# A nanobody against an ArsR-type helix-turn-helix protein

The target is an HTH arsR-type domain-containing protein from Acidobacteriota, and the sequence may represent just one domain of it.

Target sequence: MGSTPLDHLTRLHKALAHPVRVRILAMLRGGELCVCQLNAVIGLAPSTISAHLTDLKDAGLLAERKAGRWVHYRLEPEDWAGPALAALWPALGKDPQVTEDAALLGGLTRLPVEAICRPDFDVAALRRACCGVPSPRRRARA

Starting nanobody: QVQLQESGGGLVQPGGSLRLSCAASGTILELATTGWYRQAPGKERELVASISRDGSTRYAESVEGRFTISRDNVKNTLYLQMNSLKPEDTAMYYCRDPAYGSWGQGTQVTVSS

Modelled complex:
Amino acid sequence: MGSTPLDHLTRLHKALAHPVRVRILAMLRGGELCVCQLNAVIGLAPSTISAHLTDLKDAGLLAERKAGRWVHYRLEPEDWAGPALAALWPALGKDPQVTEDAALLGGLTRLPVEAICRPDFDVAALRRACCGVPSPRRRARA
Amino acid sequence: QVQLQESGGGLVQPGGSLRLSCAASGTILELATTGWYRQAPGKERELVASISRDGSTRYAESVEGRFTISRDNVKNTLYLQMNSLKPEDTAMYYCRDPAYGSWGQGTQVTVSS
């Protein structure tokens, strides 16, 4: 199955062409995270977040580790993927979504993983305690 | 531009100790996850130890109990204290911020009886 530089490059850039996957990469800059921590920030169906993580791993950007019953992911780019990954950060600057994700994650990483990986985990309460009032939707201004 | 400069390697007898240093510029180590990797001749590069933004650490099984990763946020420097060194620890050692993907020159550690 395609292991040529053309295949690597194409797969890598397809994986980077999605806002959820870029958000995942940005969240992992501070350390490894479990699927539940990532999804508490993003809020997708479990199968959808898992598919995004698989796409990033298959693109050569992540490694996984099992810790008990939970899978953790970390940034671990293949040598050929490193330059494309590094280019994201100056291009993103202080993106509002990425900034909000980091703030939420700061609150989540103070909690035990088993507290977050429950169906009844109240992400909305964490958002209120950590991040205040939700941002208003963008409006056009004249 | 992110630059990471490794130092502190050398030749040491089995059972000895070395402390590796990694001076960083262009990035703030306190805000990142960073780690030490090693590559022996003919082998793949492997993660030896890592330290997260929040200060939590993780080690490869082969070095746990013998190696200690630490970070000096004032000097923006990453350290690896290597004790009870064994011949199988012989490798080129690298520090790295995976978000930036690049590798430094490395520093050679040779453990020889």

The target's site includes Arg29, Gly30 and Gly31, a strand bearing Arg74 and Leu75, an acidic patch where Glu76 and Asp79 flank Pro77, and a helical face carrying Ala86 and Trp89. Numbering runs sequentially along each chain and follows no antibody scheme.

All structures and binding outcomes here come from computation, and none has been measured. Each variant carries one or two swaps in the binder and is compared with the working design, the best one so far.

## Position 100 and the charged contacts

Y100H, in CDR3, is superior to the starting design by the score. The binder's Tyr100 lies against the target's Ala86 and Trp89 and hydrogen-bonds to Arg29. The smaller histidine ring keeps both packing partners and gives up the hydrogen bond. That bond appears dispensable, although the contacts do not explain the gain. His100 enters the working design.

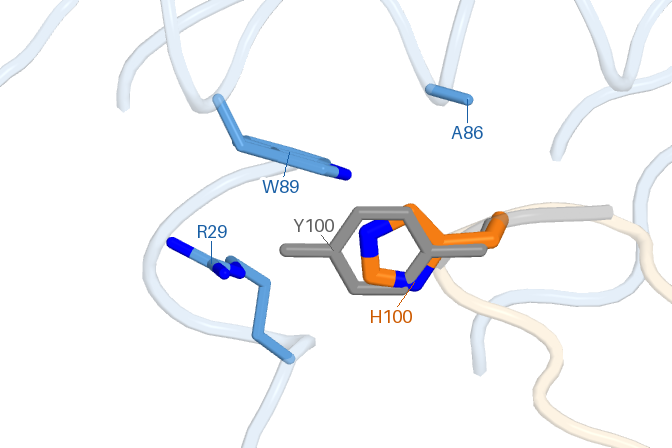
Y100H beside target Arg29, Ala86 and Trp89, with the old side chain in gray, the new one in orange and target residues in blue. In every panel, a dashed line is a polar contact in that particular model; a bond that most other predictions lack is treated as absent in the text.

R58D+R96K is far inferior by the score. In the working design, Arg58 of CDR2 pairs with the target's Glu32 and rests against the like-charged Arg65. Arg96 of CDR3 forms a salt bridge with the target's Glu76, hydrogen-bonds to the Pro77 backbone and packs against that proline. The variant has no reliable predicted placement. Aspartate might repel Glu32, and lysine lacks arginine's broad fan of hydrogen-bond donors, but the two effects cannot be separated. Both arginines stay.

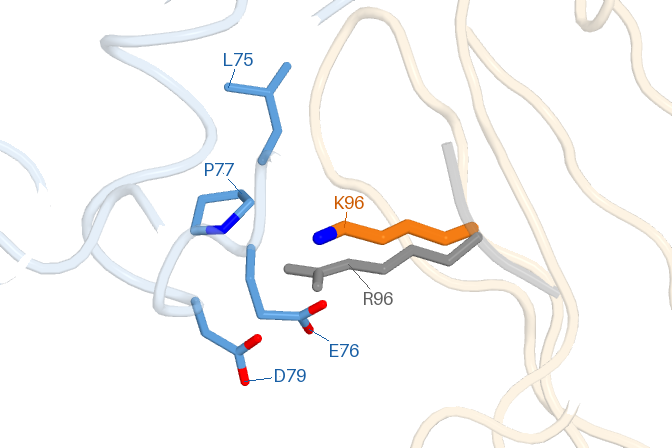
R96K near target Leu75, Glu76, Pro77 and Asp79, with the variant laid onto the earlier design's pose.

## CDR1 and CDR3 around Arg29 and Trp89

By the score, A32V in CDR1 is superior. The binder's Ala32 only grazes the target's Arg29, while valine brushes both Arg29 and Gly30. Elsewhere, the binder's Arg58 comes near another positive charge, the target's Arg74, which is unlikely to help. A little extra nonpolar surface may be useful, but such light contacts are a thin explanation. Val32 is carried forward.

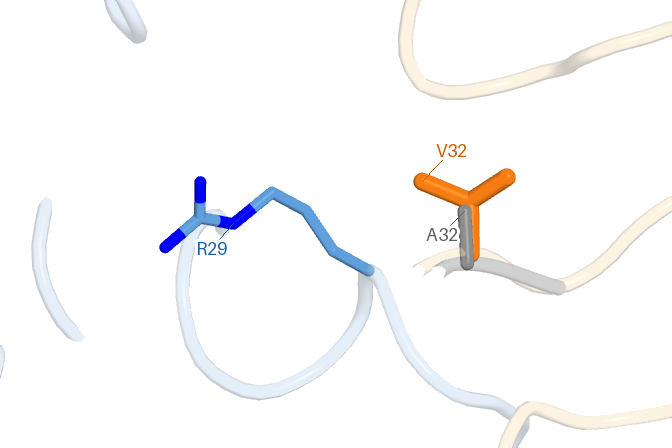
A32V next to target Arg29.

H100I proves far inferior by the score. The histidine ring sits against the target's Ala86 and Trp89, and with branched, aliphatic isoleucine in its place the binder has no dependable modelled pose. There are therefore no new contacts to explain the result, which applies to this particular sequence background. The working design keeps His100.

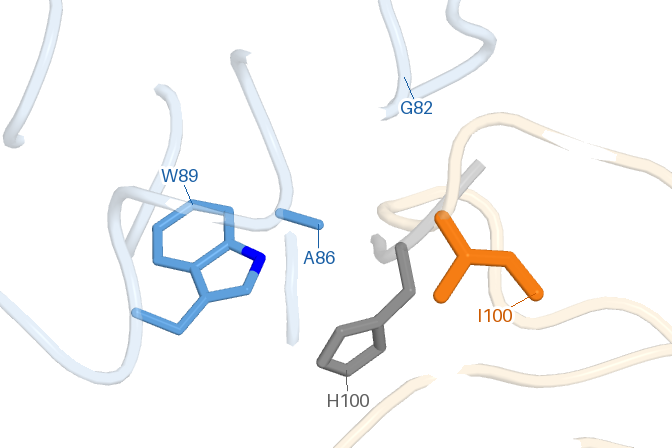
H100I with target Gly82, Ala86 and Trp89.

The pair V32I+P98S is also far inferior by the score. Isoleucine skims the target's Arg29 and Gly30 as valine does, and serine takes over proline's contact with Leu75. The binder's Arg96 gains a salt bridge with Asp79, while its Thr33 stops packing against Gly30. Losing proline's backbone restraint could loosen CDR3, or the larger isoleucine could disturb CDR1. Neither swap is kept.

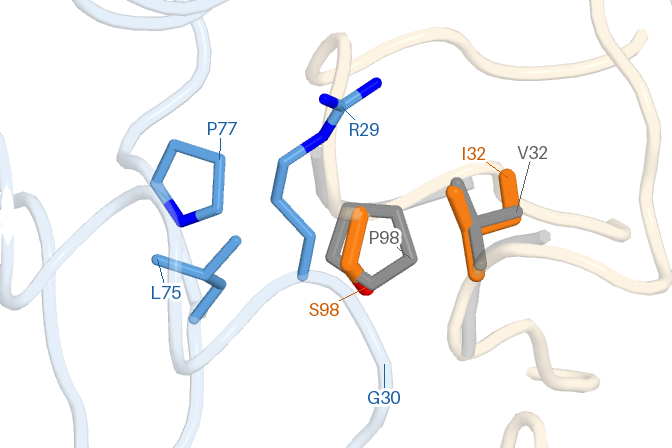
V32I+P98S among target Arg29, Gly30, Leu75 and Pro77.

With A99G, in CDR3, the variant is far inferior by the score. The binder's Ala99 packs against the target's Arg29 and makes a backbone hydrogen bond to Trp89. Glycine preserves the bond but has no methyl group to offer Arg29, and the neighboring His100 loses its packing on Trp89. In this setting, the lost packing seems to go uncompensated, and Ala99 stays.

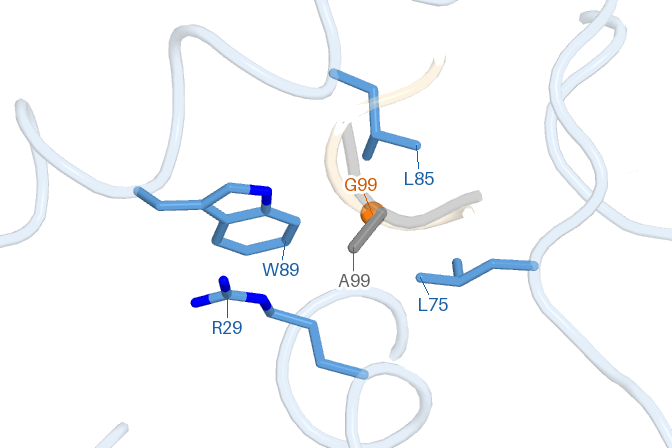
A99G with target Arg29, Leu75, Leu85 and Trp89.

V32S+A99M comes out far inferior by the score. Serine touches the target's Arg29 and Gly30 as lightly as valine does. Methionine packs against both Arg29 and Trp89, but the backbone hydrogen bond from position 99 to Trp89 disappears. The binder's Thr33 also loses its packing on Gly30, and His100 its packing on Trp89. The long side chain may displace the loop, though the serine could share responsibility. The working design is unchanged.

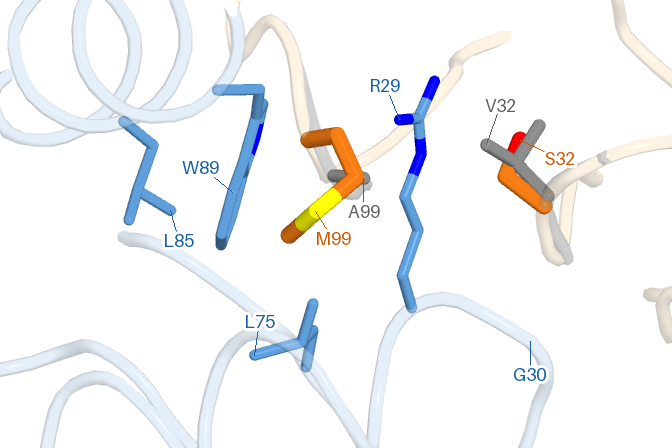
V32S+A99M near target Arg29, Gly30, Leu75, Leu85 and Trp89.

By the score, V32I+R96S is far inferior. The binder's Val32 makes only glancing contacts, whereas its Arg96 engages the target's Glu76 and Pro77. The variant cannot be placed on the target with confidence. Short, neutral serine cannot supply a salt bridge, which makes it the likelier cause, but the isoleucine is not tested separately. Both swaps are dropped.

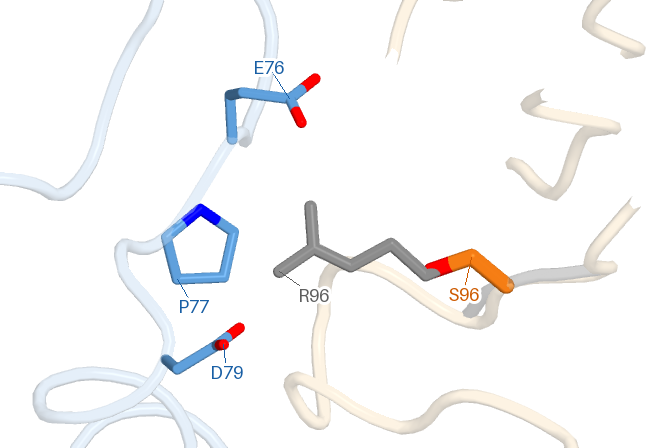
R96S near target Glu76, Pro77 and Asp79, with the variant laid onto the earlier design's pose.

T33A+A99G is superior by the score. In CDR1, Thr33 makes a backbone-to-backbone hydrogen bond with the target's Arg29 and packs against Gly30 and Gly31, and of these contacts alanine keeps only Gly30. Gly99 again retains the backbone bond to Trp89 without packing on Arg29. Around them, the binder's Val32 now packs against Arg29, Leu47 meets Arg74, and Asp97 forms a salt bridge with Arg29, although His100 leaves Ala86.

Since A99G alone is far inferior in the same background, adding T33A reverses its outcome. Perhaps two smaller residues let the loops settle differently around Arg29. What T33A would do alone is unknown, and both swaps join the working design.

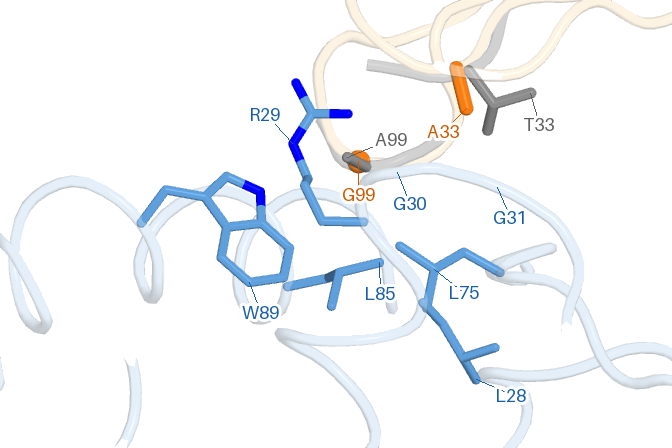
T33A+A99G with target Leu28, Arg29, Gly30, Gly31, Leu75, Leu85 and Trp89.

## The acidic patch and the CDR1 edge

R96N is far inferior by the score. Asparagine makes no lasting contact with the target, so arginine's salt bridge to Glu76 and both its contacts with Pro77 are gone. The binder's framework Tyr37 also loses its hydrogen bond and packing with Glu76, and Val32 its packing on Arg29. A salt bridge gained between the binder's Arg45 and the target's Asp79 does not make up for this. Polarity without reach or charge appears insufficient, and Arg96 remains.

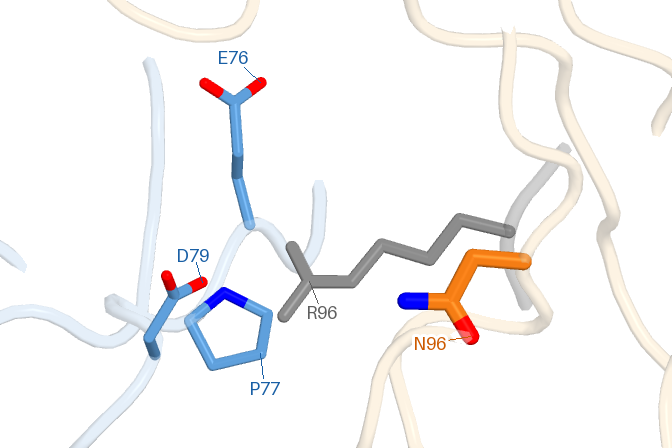
R96N facing target Glu76, Pro77 and Asp79.

V32A, a return to the starting residue, is about level with the working design by the score. Valine's packing on the target's Arg29 shrinks to a light touch, and the binder's Asp97 loses its salt bridge to that arginine. Meanwhile, Ala33 gains a backbone hydrogen bond with Arg29 and His100 regains Ala86. These changes may roughly cancel, so valine's earlier advantage seems to depend on context. Val32 is retained.

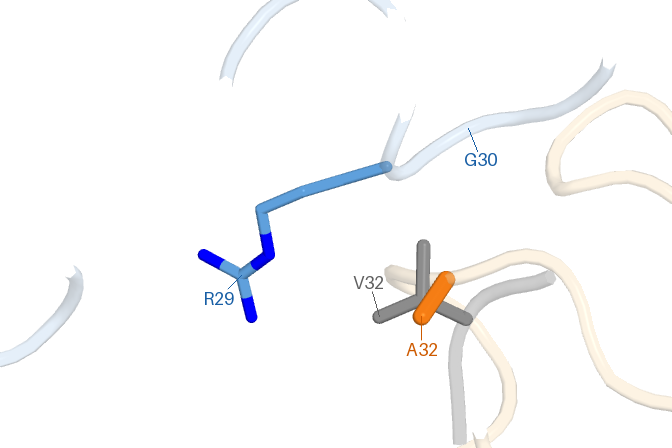
V32A beside target Arg29 and Gly30.

## From the target's strands to its helical face

The R58Y+P98I variant is far inferior by the score. Tyrosine keeps the packing on the target's Arg65 and removes a like-charge pairing, while isoleucine touches Leu75 as proline does. The binder's Ala33 trades its Gly30 packing for a backbone bond to Arg29, and His100 picks up Ala86. These contacts do not account for so large a drop. Loss of proline's rigidity is one possibility, but the tyrosine may also contribute. Neither is adopted.

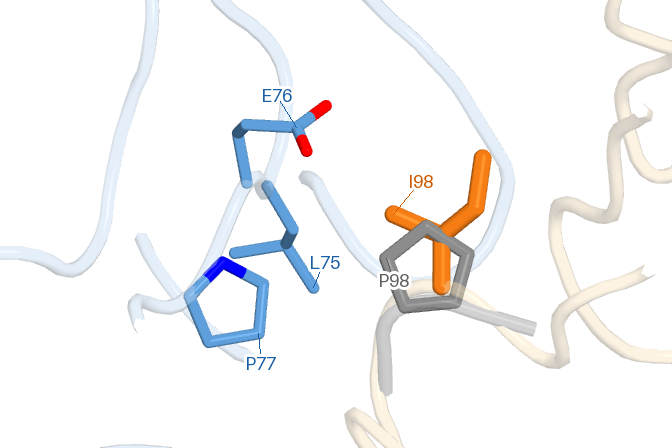
P98I with target Leu75, Glu76 and Pro77.

L31R+H100I is superior by the score. Position 31 in CDR1 has no persistent target contact as either leucine or arginine. His100, which in this working design hydrogen-bonds to the target's Arg29, gives way to an isoleucine that packs against Ala86, a suitable nonpolar partner. The binder also gains a backbone bond from Ala33 to Arg29 and a salt bridge from Arg45 to Asp79.

H100I is far inferior earlier, but here it is accompanied by Arg31, Ala33 and Gly99. These may let the loops accommodate isoleucine, although no variant shows which matters. Both swaps are carried forward.

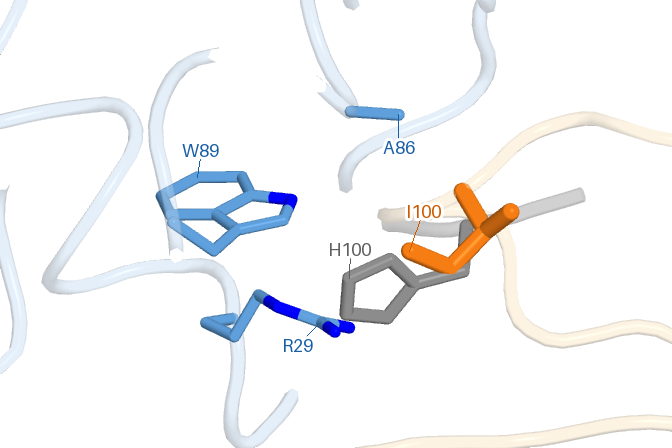
H100I with target Arg29, Ala86 and Trp89.

By the score, P98Y is far inferior. Proline packs against the target's Leu75, whereas the much larger tyrosine lies against Arg74 instead. The binder's Arg96 loses its salt bridge with Glu76, and Ile100 loses Ala86. Disruption on both sides of the swap suggests that compact, rigid proline holds CDR3 in shape, consistent with the serine and isoleucine variants. Pro98 stays.

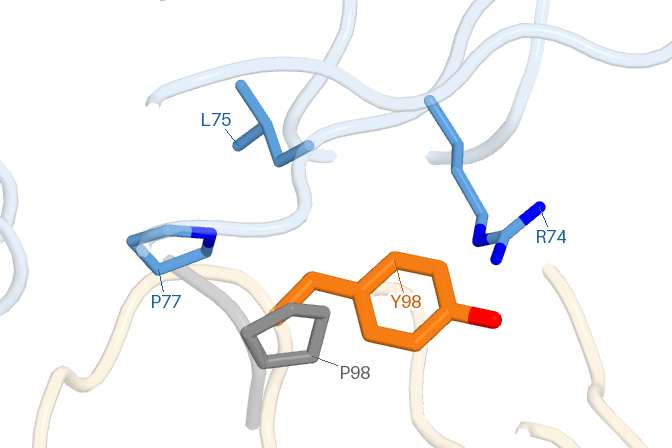
P98Y near target Arg74, Leu75 and Pro77.

R96L is far inferior by the score as well. Nonpolar leucine replaces none of arginine's contacts with the target's Glu76 and Pro77. As with asparagine, the binder's Tyr37 lets go of Glu76 and Val32 stops packing on Arg29. Arg96 thus seems to support contacts beyond its own, and it is kept.

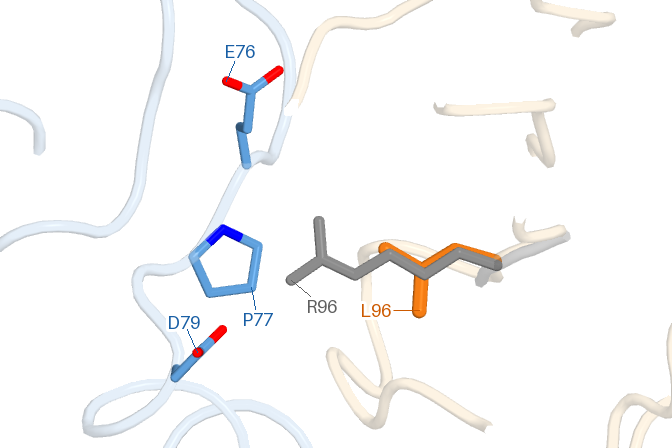
R96L facing target Glu76, Pro77 and Asp79.

## What this target wants

The best design overall carries L31R+A32V+T33A+A99G+Y100I. It is far superior to the start by the score, and its interface is predicted with confidence.

Final nanobody: QVQLQESGGGLVQPGGSLRLSCAASGTILERVATGWYRQAPGKERELVASISRDGSTRYAESVEGRFTISRDNVKNTLYLQMNSLKPEDTAMYYCRDPGIGSWGQGTQVTVSS

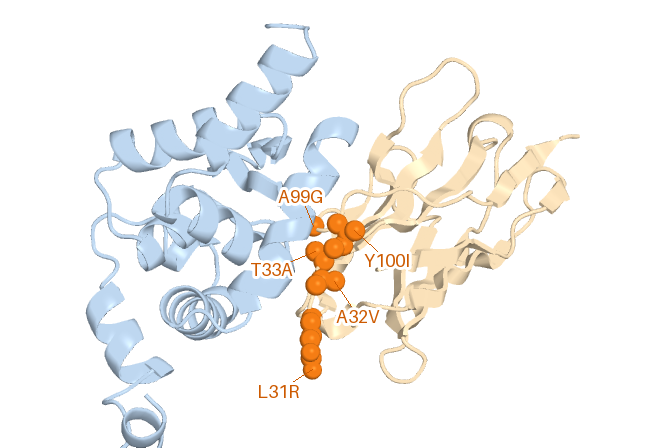
The whole final complex, with the target in pale blue, the binder in pale orange and side chains that differ from the start as orange spheres.

The predictions most clearly favor arginine at binder position 96, reaching the target's Glu76 and Pro77, and proline at 98, against Leu75. Every variant replacing either is far inferior, including single swaps at both positions. The binder's framework surrounds these contacts, with Tyr37 on Glu76, Arg45 and Trp103 on Asp79, and Leu47 on Arg74. In CDR2, Arg53 meets Gly30 and Arg58 pairs with Glu32. None of these supporting residues is tested alone.

Around the target's Arg29 and Trp89, the predictions favor small binder residues: valine or alanine at 32, and alanine at 33 together with glycine at 99, whose backbone bonds to Trp89. Asp97 supplies a counter-charge to Arg29. Position 100 accepts histidine or, in the final background with Arg31, isoleucine against Ala86.

The predictions disfavor short or neutral residues at 96, replacement of Pro98 and, less certainly, bulk at 99. They also caution against judging swaps out of context, since A99G and H100I are each far inferior alone, yet both belong to the best design.